The binder covers a surface of a Rieske domain-containing protein from Pseudomonadota that consists mostly of loops, with a short helical stretch and a few strand residues. Hydrophobic side chains lie there among several glutamates and an arginine.

Target sequence: MTDWTRVADEGDVTEGEPFPTEIDGVEIALYRMEGDILAMGDICTHEHVRLSTGWFEDGRIECPLHQSCFEVRTGKCVPGGPAWQDVPVYAVKIKDGEIYVKASS

The starting design is a 69-residue minibinder that meets this surface with three helices: QLSSNYPPYVAREARKKAERLTEDLLGIGMSFAEARAHAEEMIGRVTDPDEKFFYELLLLSVERAERAQ

This is the structural model for those sequences.
Amino acid sequence: MTDWTRVADEGDVTEGEPFPTEIDGVEIALYRMEGDILAMGDICTHEHVRLSTGWFEDGRIECPLHQSCFEVRTGKCVPGGPAWQDVPVYAVKIKDGEIYVKASS
Amino acid sequence: QLSSNYPPYVAREARKKAERLTEDLLGIGMSFAEARAHAEEMIGRVTDPDEKFFYELLLLSVERAERAQ
């Protein structure tokens, strides 16, 4: 429970729709994938744009500027785009229908 | 014409996303002309109608921001 921050209700995060949030100025996006709720940094590592404004499909988020892709479950940068670096991922838990994220990975 | 028809809620959320992206593009130093050119390029490149609809909304968002300055 220590270092967990409540960021949303579980029902606010729907399949296929990235949910932008932030903890103490750290921009984070939530994704629902196969029943899981995942948390990944929201800033593309190629250019400072929010990945949550991009395209979530097949477990990947595509940056809307230059189409860098990241696996949302792991934060791994997918080869083929201009980004080189992974995006951080964060621990998630659900308690009493509310989503908590631990921003200090 | 726009590439897809959407329920009002879906269209509203897509417009909000386009406005946030407009903010980000300007924030990294793109001019209005550069942001417009990016949106136009993506409209011509993408084949998914949902992506095309989004970039059409981005173009409108950039144009609106330019008129508001």

All structures and outcomes here come from computation, not experiment. Each candidate is ranked against the parent sequence, the best design up to that point, and only replacements that improve on it are carried forward.

## Positions 24 and 28

The first candidate has glutamate in place of Asp24 and glutamine in place of Ile28, both on helix 1. Asp24 touches target Val49 and holds target Arg50 by a salt bridge and a backbone hydrogen bond; Ile28 rests against target Glu47 and His48. Swapped into the parent sequence, the pair is predicted to impair binding severely. No reliable pose emerges, but a longer acid or a polar substitute for isoleucine may fit this loop poorly.

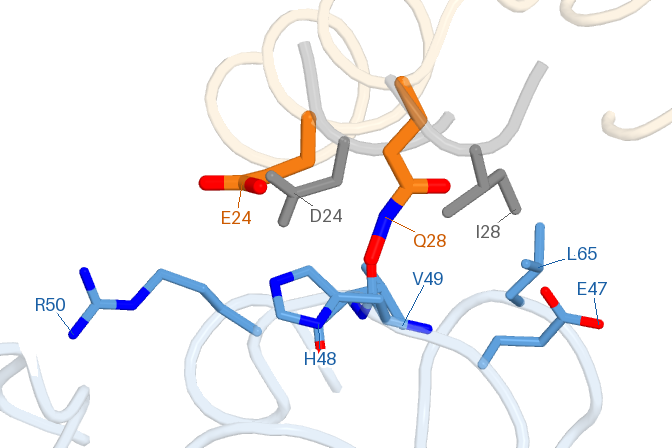
Glutamate 24 and glutamine 28 (orange) replace the old side chains (gray) near target Glu47, His48, Val49 and Arg50 (blue). Here and below, any dashes link polar atoms that lie close in one sampled model; the description keeps to bonds found in a majority of the models.

## Positions 24 and 51

Tryptophan takes the place of Asp24, the partner of target Arg50, and methionine that of Glu51, which lies on helix 3 against target Trp55. In simulations, this candidate is expected to bind far less favorably. Its placement is uncertain, though tryptophan cannot supply the salt bridge.

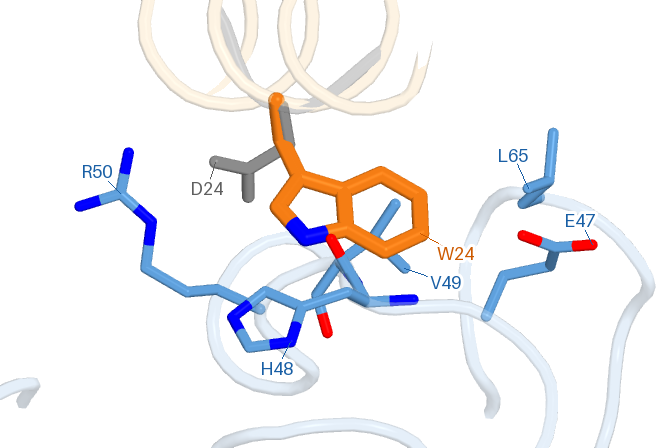
Tryptophan in place of Asp24, overlaid on the earlier pose, near target Val49 and Arg50.

## Positions 17 and 28

Alanine replaces Lys17 of helix 1, which touches target Thr53 and hydrogen-bonds to the backbone of target Gly54, while glutamine again replaces Ile28. The computed interface is likely far worse than that of the parent sequence. No dependable pose results, and lost packing at either position could be responsible.

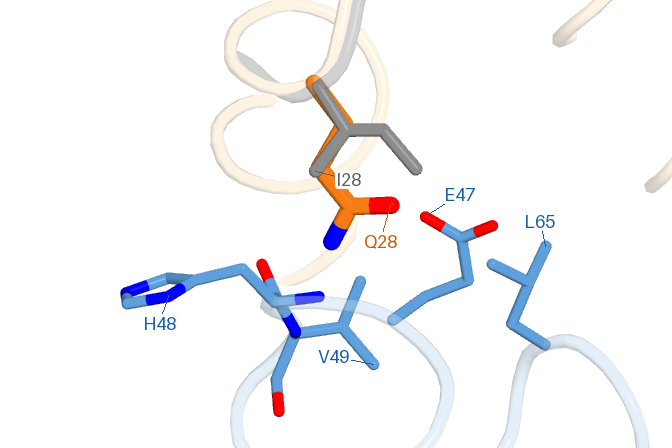
Glutamine in place of Ile28, overlaid on the earlier pose, near target Glu47 and His48.

## Positions 17 and 38

This candidate has histidine in place of Lys17 and phenylalanine in place of His38, a helix 2 residue that touches target Leu65 and hydrogen-bonds to the backbone of target Pro64. Our model estimates greatly diminished binding. The arrangement is unresolved, but histidine lacks lysine's reach and a phenyl ring cannot donate that hydrogen bond.

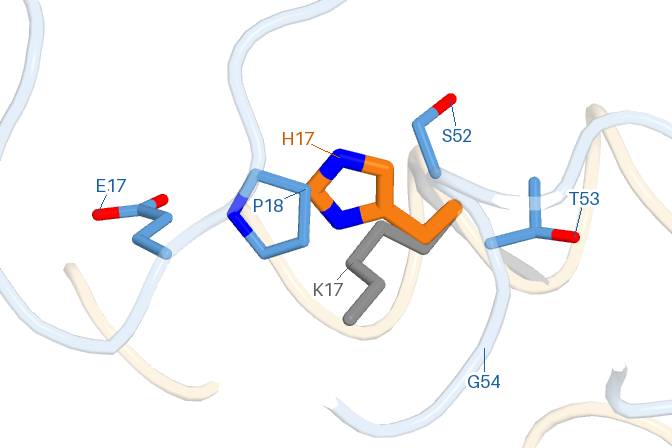
Histidine in place of Lys17, overlaid on the earlier pose, near target Thr53 and Gly54.

## Positions 9 and 13

Histidine replaces Tyr9 and arginine replaces Glu13, two helix 1 residues without lasting target contacts. Together they boost predicted binding, and both join the parent sequence. Arg13 forms a salt bridge with target Glu17, while His9 stays out of contact. The charge reversal is the likelier cause, although it is not tested alone.

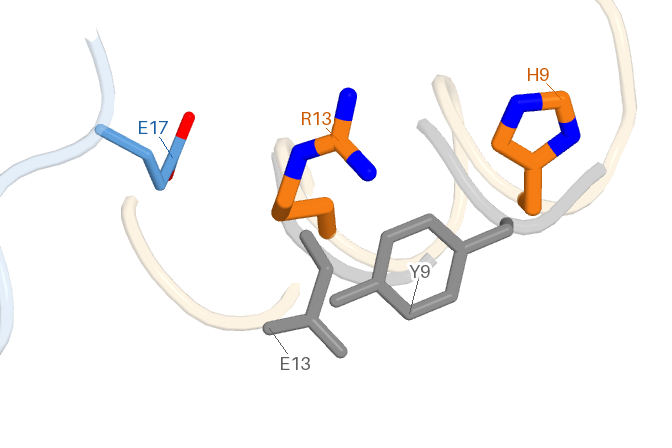
Arginine in place of Glu13 and histidine in place of Tyr9, with target Glu17.

## Positions 23 and 55

Aspartate stands in place of Glu23, a helix 1 salt-bridge partner of target Arg50, and phenylalanine in place of Tyr55, which hydrogen-bonds from helix 3 to the backbone of target Pro64. As modelled, the candidate binds about as favorably as the parent sequence, which is retained. Both new residues only graze their partners. Elsewhere, binder Leu21 and Phe54 lose some packing, but Arg45 bonds to target Gln67 and Asp50 meets target Trp55, perhaps compensating.

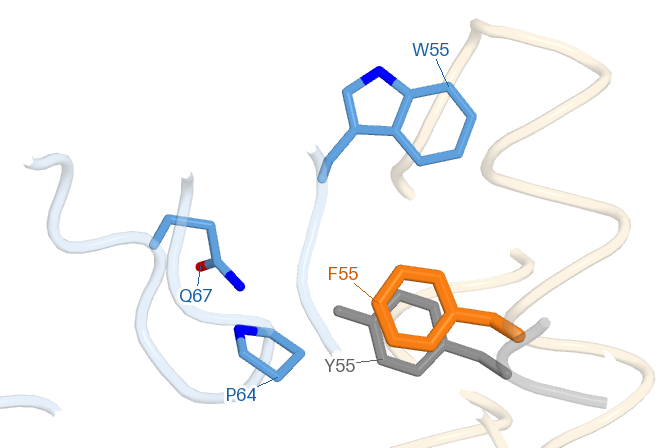
Phenylalanine in place of Tyr55, with target Trp55, Pro64 and Gln67.

## Positions 20 and 23

Histidine replaces Arg20 of helix 1, which lies against target Arg50 and makes a backbone hydrogen bond to it, and phenylalanine replaces Glu23. The modelled interface is likely worse. His20 preserves both contacts, whereas Phe23 finds no steady partner, suggesting that the lost salt bridge matters when nothing offsets it.

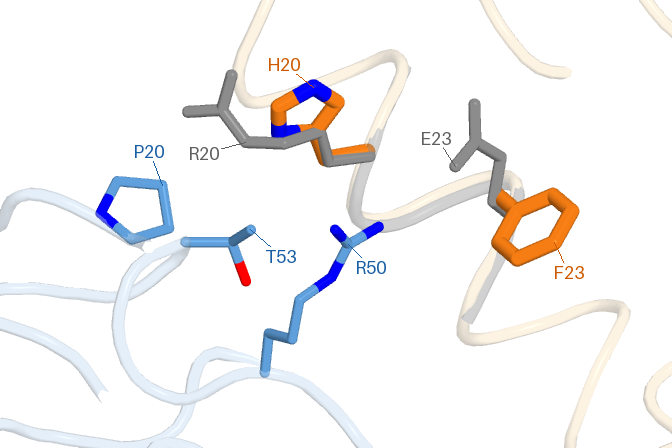
Histidine in place of Arg20 and phenylalanine in place of Glu23, with target Arg50 and Thr53.

## Positions 28 and 51

Tyrosine takes the place of Ile28, beside target His48, and aspartate that of Glu51, which sits near the like charge of target Glu62. Estimated binding falls sharply. Without a trustworthy pose the cause is unclear, though the larger ring may crowd the target loop.

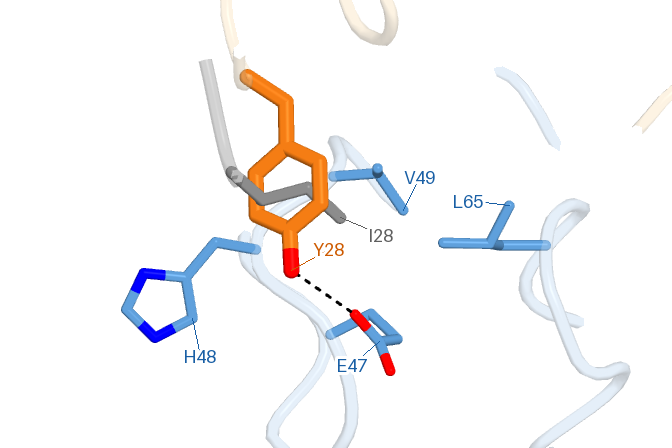
Tyrosine in place of Ile28, with target Glu47, His48, Val49 and Leu65.

## Positions 20 and 24

Glutamine in place of Arg20 accompanies tryptophan in place of Asp24, altering two neighbors of target Arg50. Introduced into the parent sequence, they are expected to weaken binding greatly. As with the earlier tryptophan, no convincing complex forms, consistent with a need for the small acid.

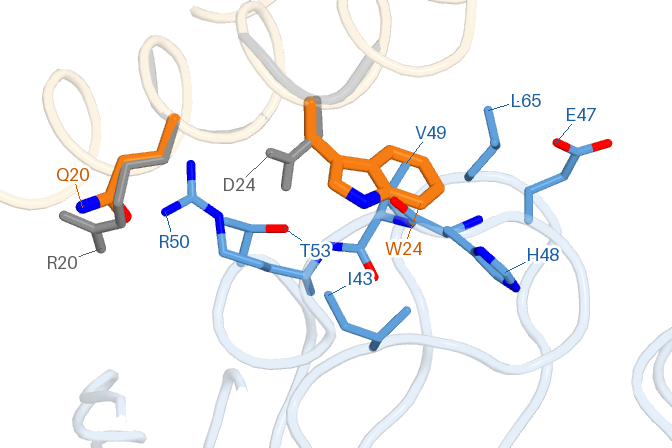
Tryptophan 24 and glutamine 20, overlaid on the earlier pose, near target Val49, Arg50 and Thr53.

## Positions 51 and 55

Arginine replaces Glu51, near target Trp55 and Glu62, and isoleucine replaces Tyr55, the partner of target Pro64. This candidate is predicted to bind more favorably, and it becomes the parent sequence. Arg51 still lies against target Trp55 and forms salt bridges with target Glu57 and Glu62, while Ile55 has no stable contact. Turning repulsion into attraction probably outweighs the lost hydrogen bond.

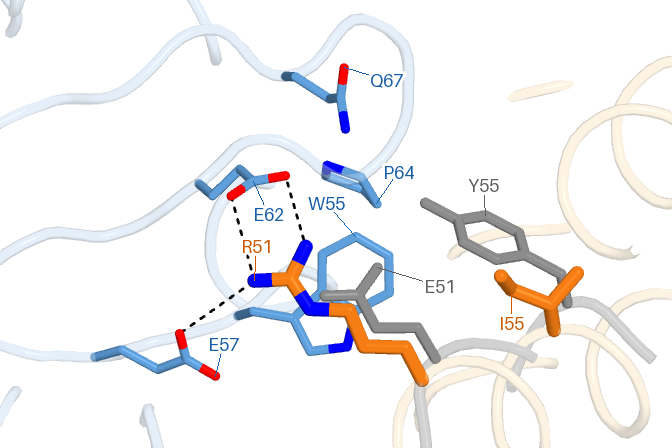
Arginine in place of Glu51 and isoleucine in place of Tyr55, with target Trp55, Glu57, Glu62 and Pro64.

## Positions 17 and 51

Alanine stands in place of Lys17, beside target Thr53, and glutamate in place of the salt-bridged Arg51. The predicted interface is likely much poorer. No pose is secure; returning an acid to the target's glutamates plausibly adds to the cost of removing lysine.

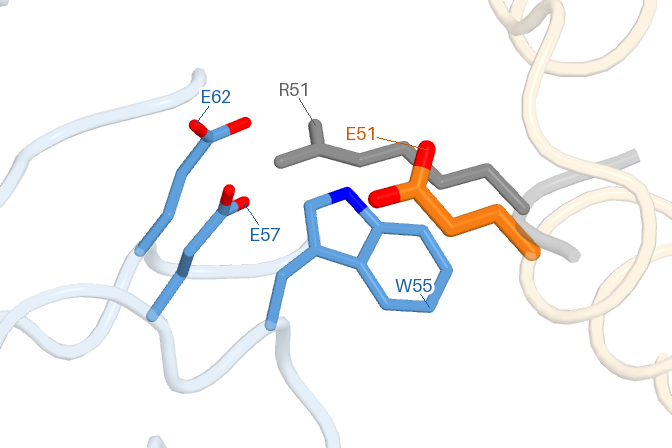
Glutamate in place of Arg51, with target Trp55, Glu57 and Glu62.

## Positions 20 and 51

Lysine replaces Arg20, against target Arg50, and valine replaces Arg51, paired with target Glu57 and Glu62. The model estimates a large loss of binding. Lys20 keeps the packing and backbone bond, and Val51 still touches target Trp55, so the missing salt bridges are the likelier explanation.

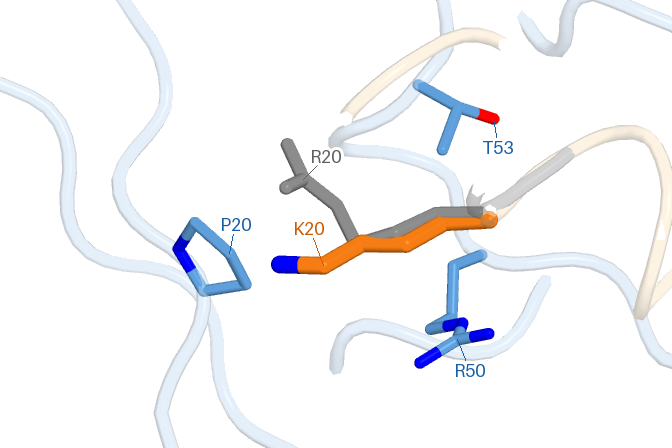
Lysine in place of Arg20, with target Pro20, Arg50 and Thr53.

## Positions 25 and 55

Isoleucine takes the place of Leu25, which meets target Leu65 from helix 1, and tyrosine returns in place of the unengaged Ile55. The exchange improves predicted binding, and both replacements are kept. Ile25 maintains the Leu65 contact, while Tyr55 leans on target Trp55 and regains its hydrogen bond to target Pro64. This may explain the gain despite Arg20 losing its backbone bond, but neither replacement is isolated.

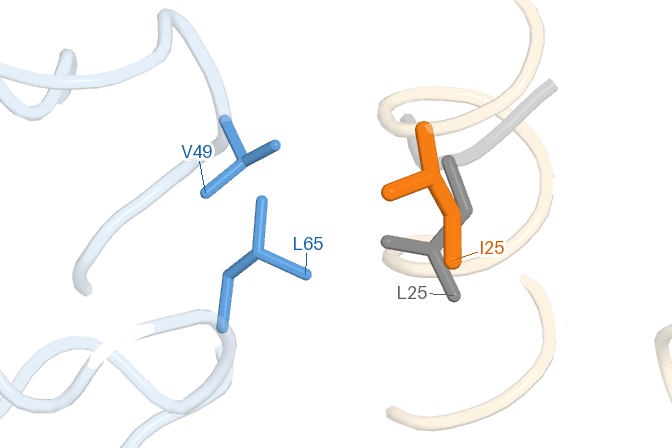
Isoleucine in place of Leu25, with target Val49 and Leu65.

## Positions 21 and 24

Phenylalanine replaces Leu21, a helix 1 contact of target Val49 and Pro64, and glutamine replaces the salt-bridged Asp24. In the modelled complex, the candidate binds far less favorably. Phe21 additionally reaches target Leu65, and Gln24 keeps the backbone bond to target Arg50 but not the salt bridge. Binder Lys17 also loses a salt bridge with target Glu17. The extra packing apparently cannot make up for these charge pairs.

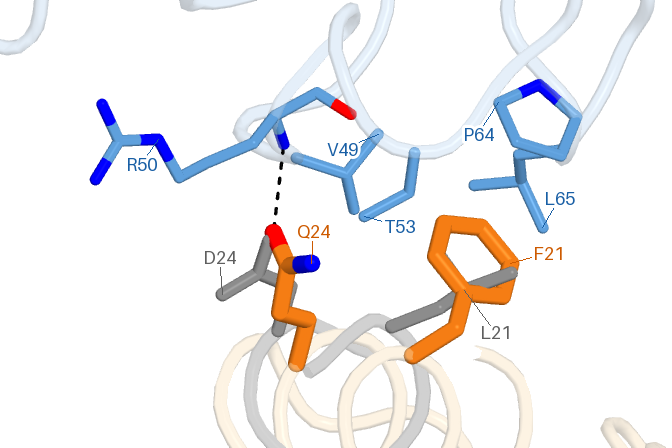
Phenylalanine in place of Leu21 and glutamine in place of Asp24, with target Val49, Arg50, Pro64 and Leu65.

## Positions 13 and 51

Glutamates stand in place of Arg13 and Arg51, both partners of target glutamates. The computed interface is likely far worse than that of the parent sequence. Glu13 disengages and Glu51 retains only its contact with target Trp55, pointing to the lost salt bridges as the cause.

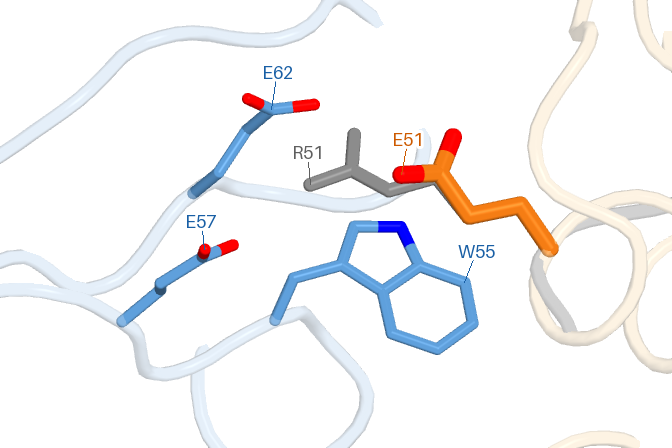
Glutamate in place of Arg51, beside target Trp55, Glu57 and Glu62.

## Positions 51 and 54

Glutamine replaces Arg51 and methionine replaces Phe54, helix 3 residues that both rest on target Trp55. Our model estimates diminished binding. Both new side chains still touch the tryptophan, but glutamine forms no salt bridges, which may account for the decline; losing the aromatic ring could also contribute.

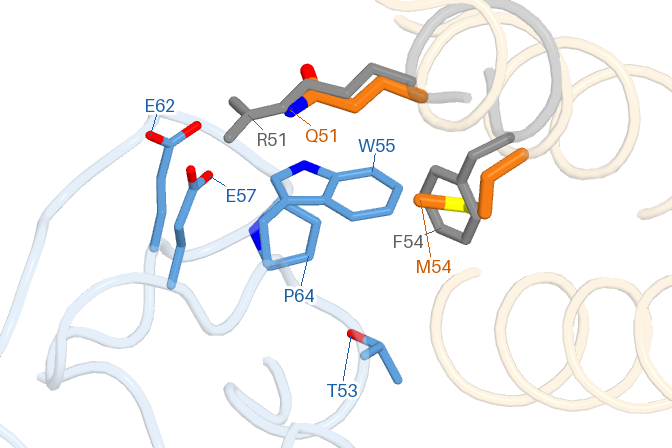
Glutamine in place of Arg51 and methionine in place of Phe54, with target Trp55, Glu57 and Glu62.

## What the predictions favor

The best design carries His9, Arg13, Ile25 and Arg51 and has a confidently modelled interface, predicted to be far better than that of the start: QLSSNYPPHVARRARKKAERLTEDILGIGMSFAEARAHAEEMIGRVTDPDRKFFYELLLLSVERAERAQ

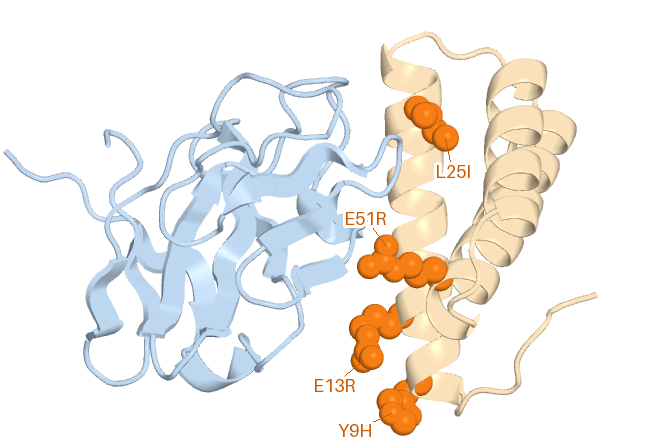
The final complex, with the target pale blue, the binder pale orange and side chains that differ from the start as orange spheres.

The predictions favor charges that complement the target: arginine at binder position 13 and lysine at 17 for target Glu17, arginine at 51 for target Glu57 and Glu62, and aspartate at 24 with an acid at 23 for target Arg50. Binder Arg20 adds packing against that arginine.

Aliphatic residues at binder positions 21, 25 and 28 suit the loops around target Val49 and Leu65, and Phe54 and Tyr55 cover target Trp55. Binder His38 and Tyr55 hydrogen-bond to the target backbone, although the tyrosine's bond appears dispensable.

Because every replacement comes paired with another, the cautions are inferences. The predictions disfavor replacing Asp24 even with glutamate, shortening Lys17, placing polar or bulky residues at 28, leaving an acid at 13, and giving up the positive charge at 51.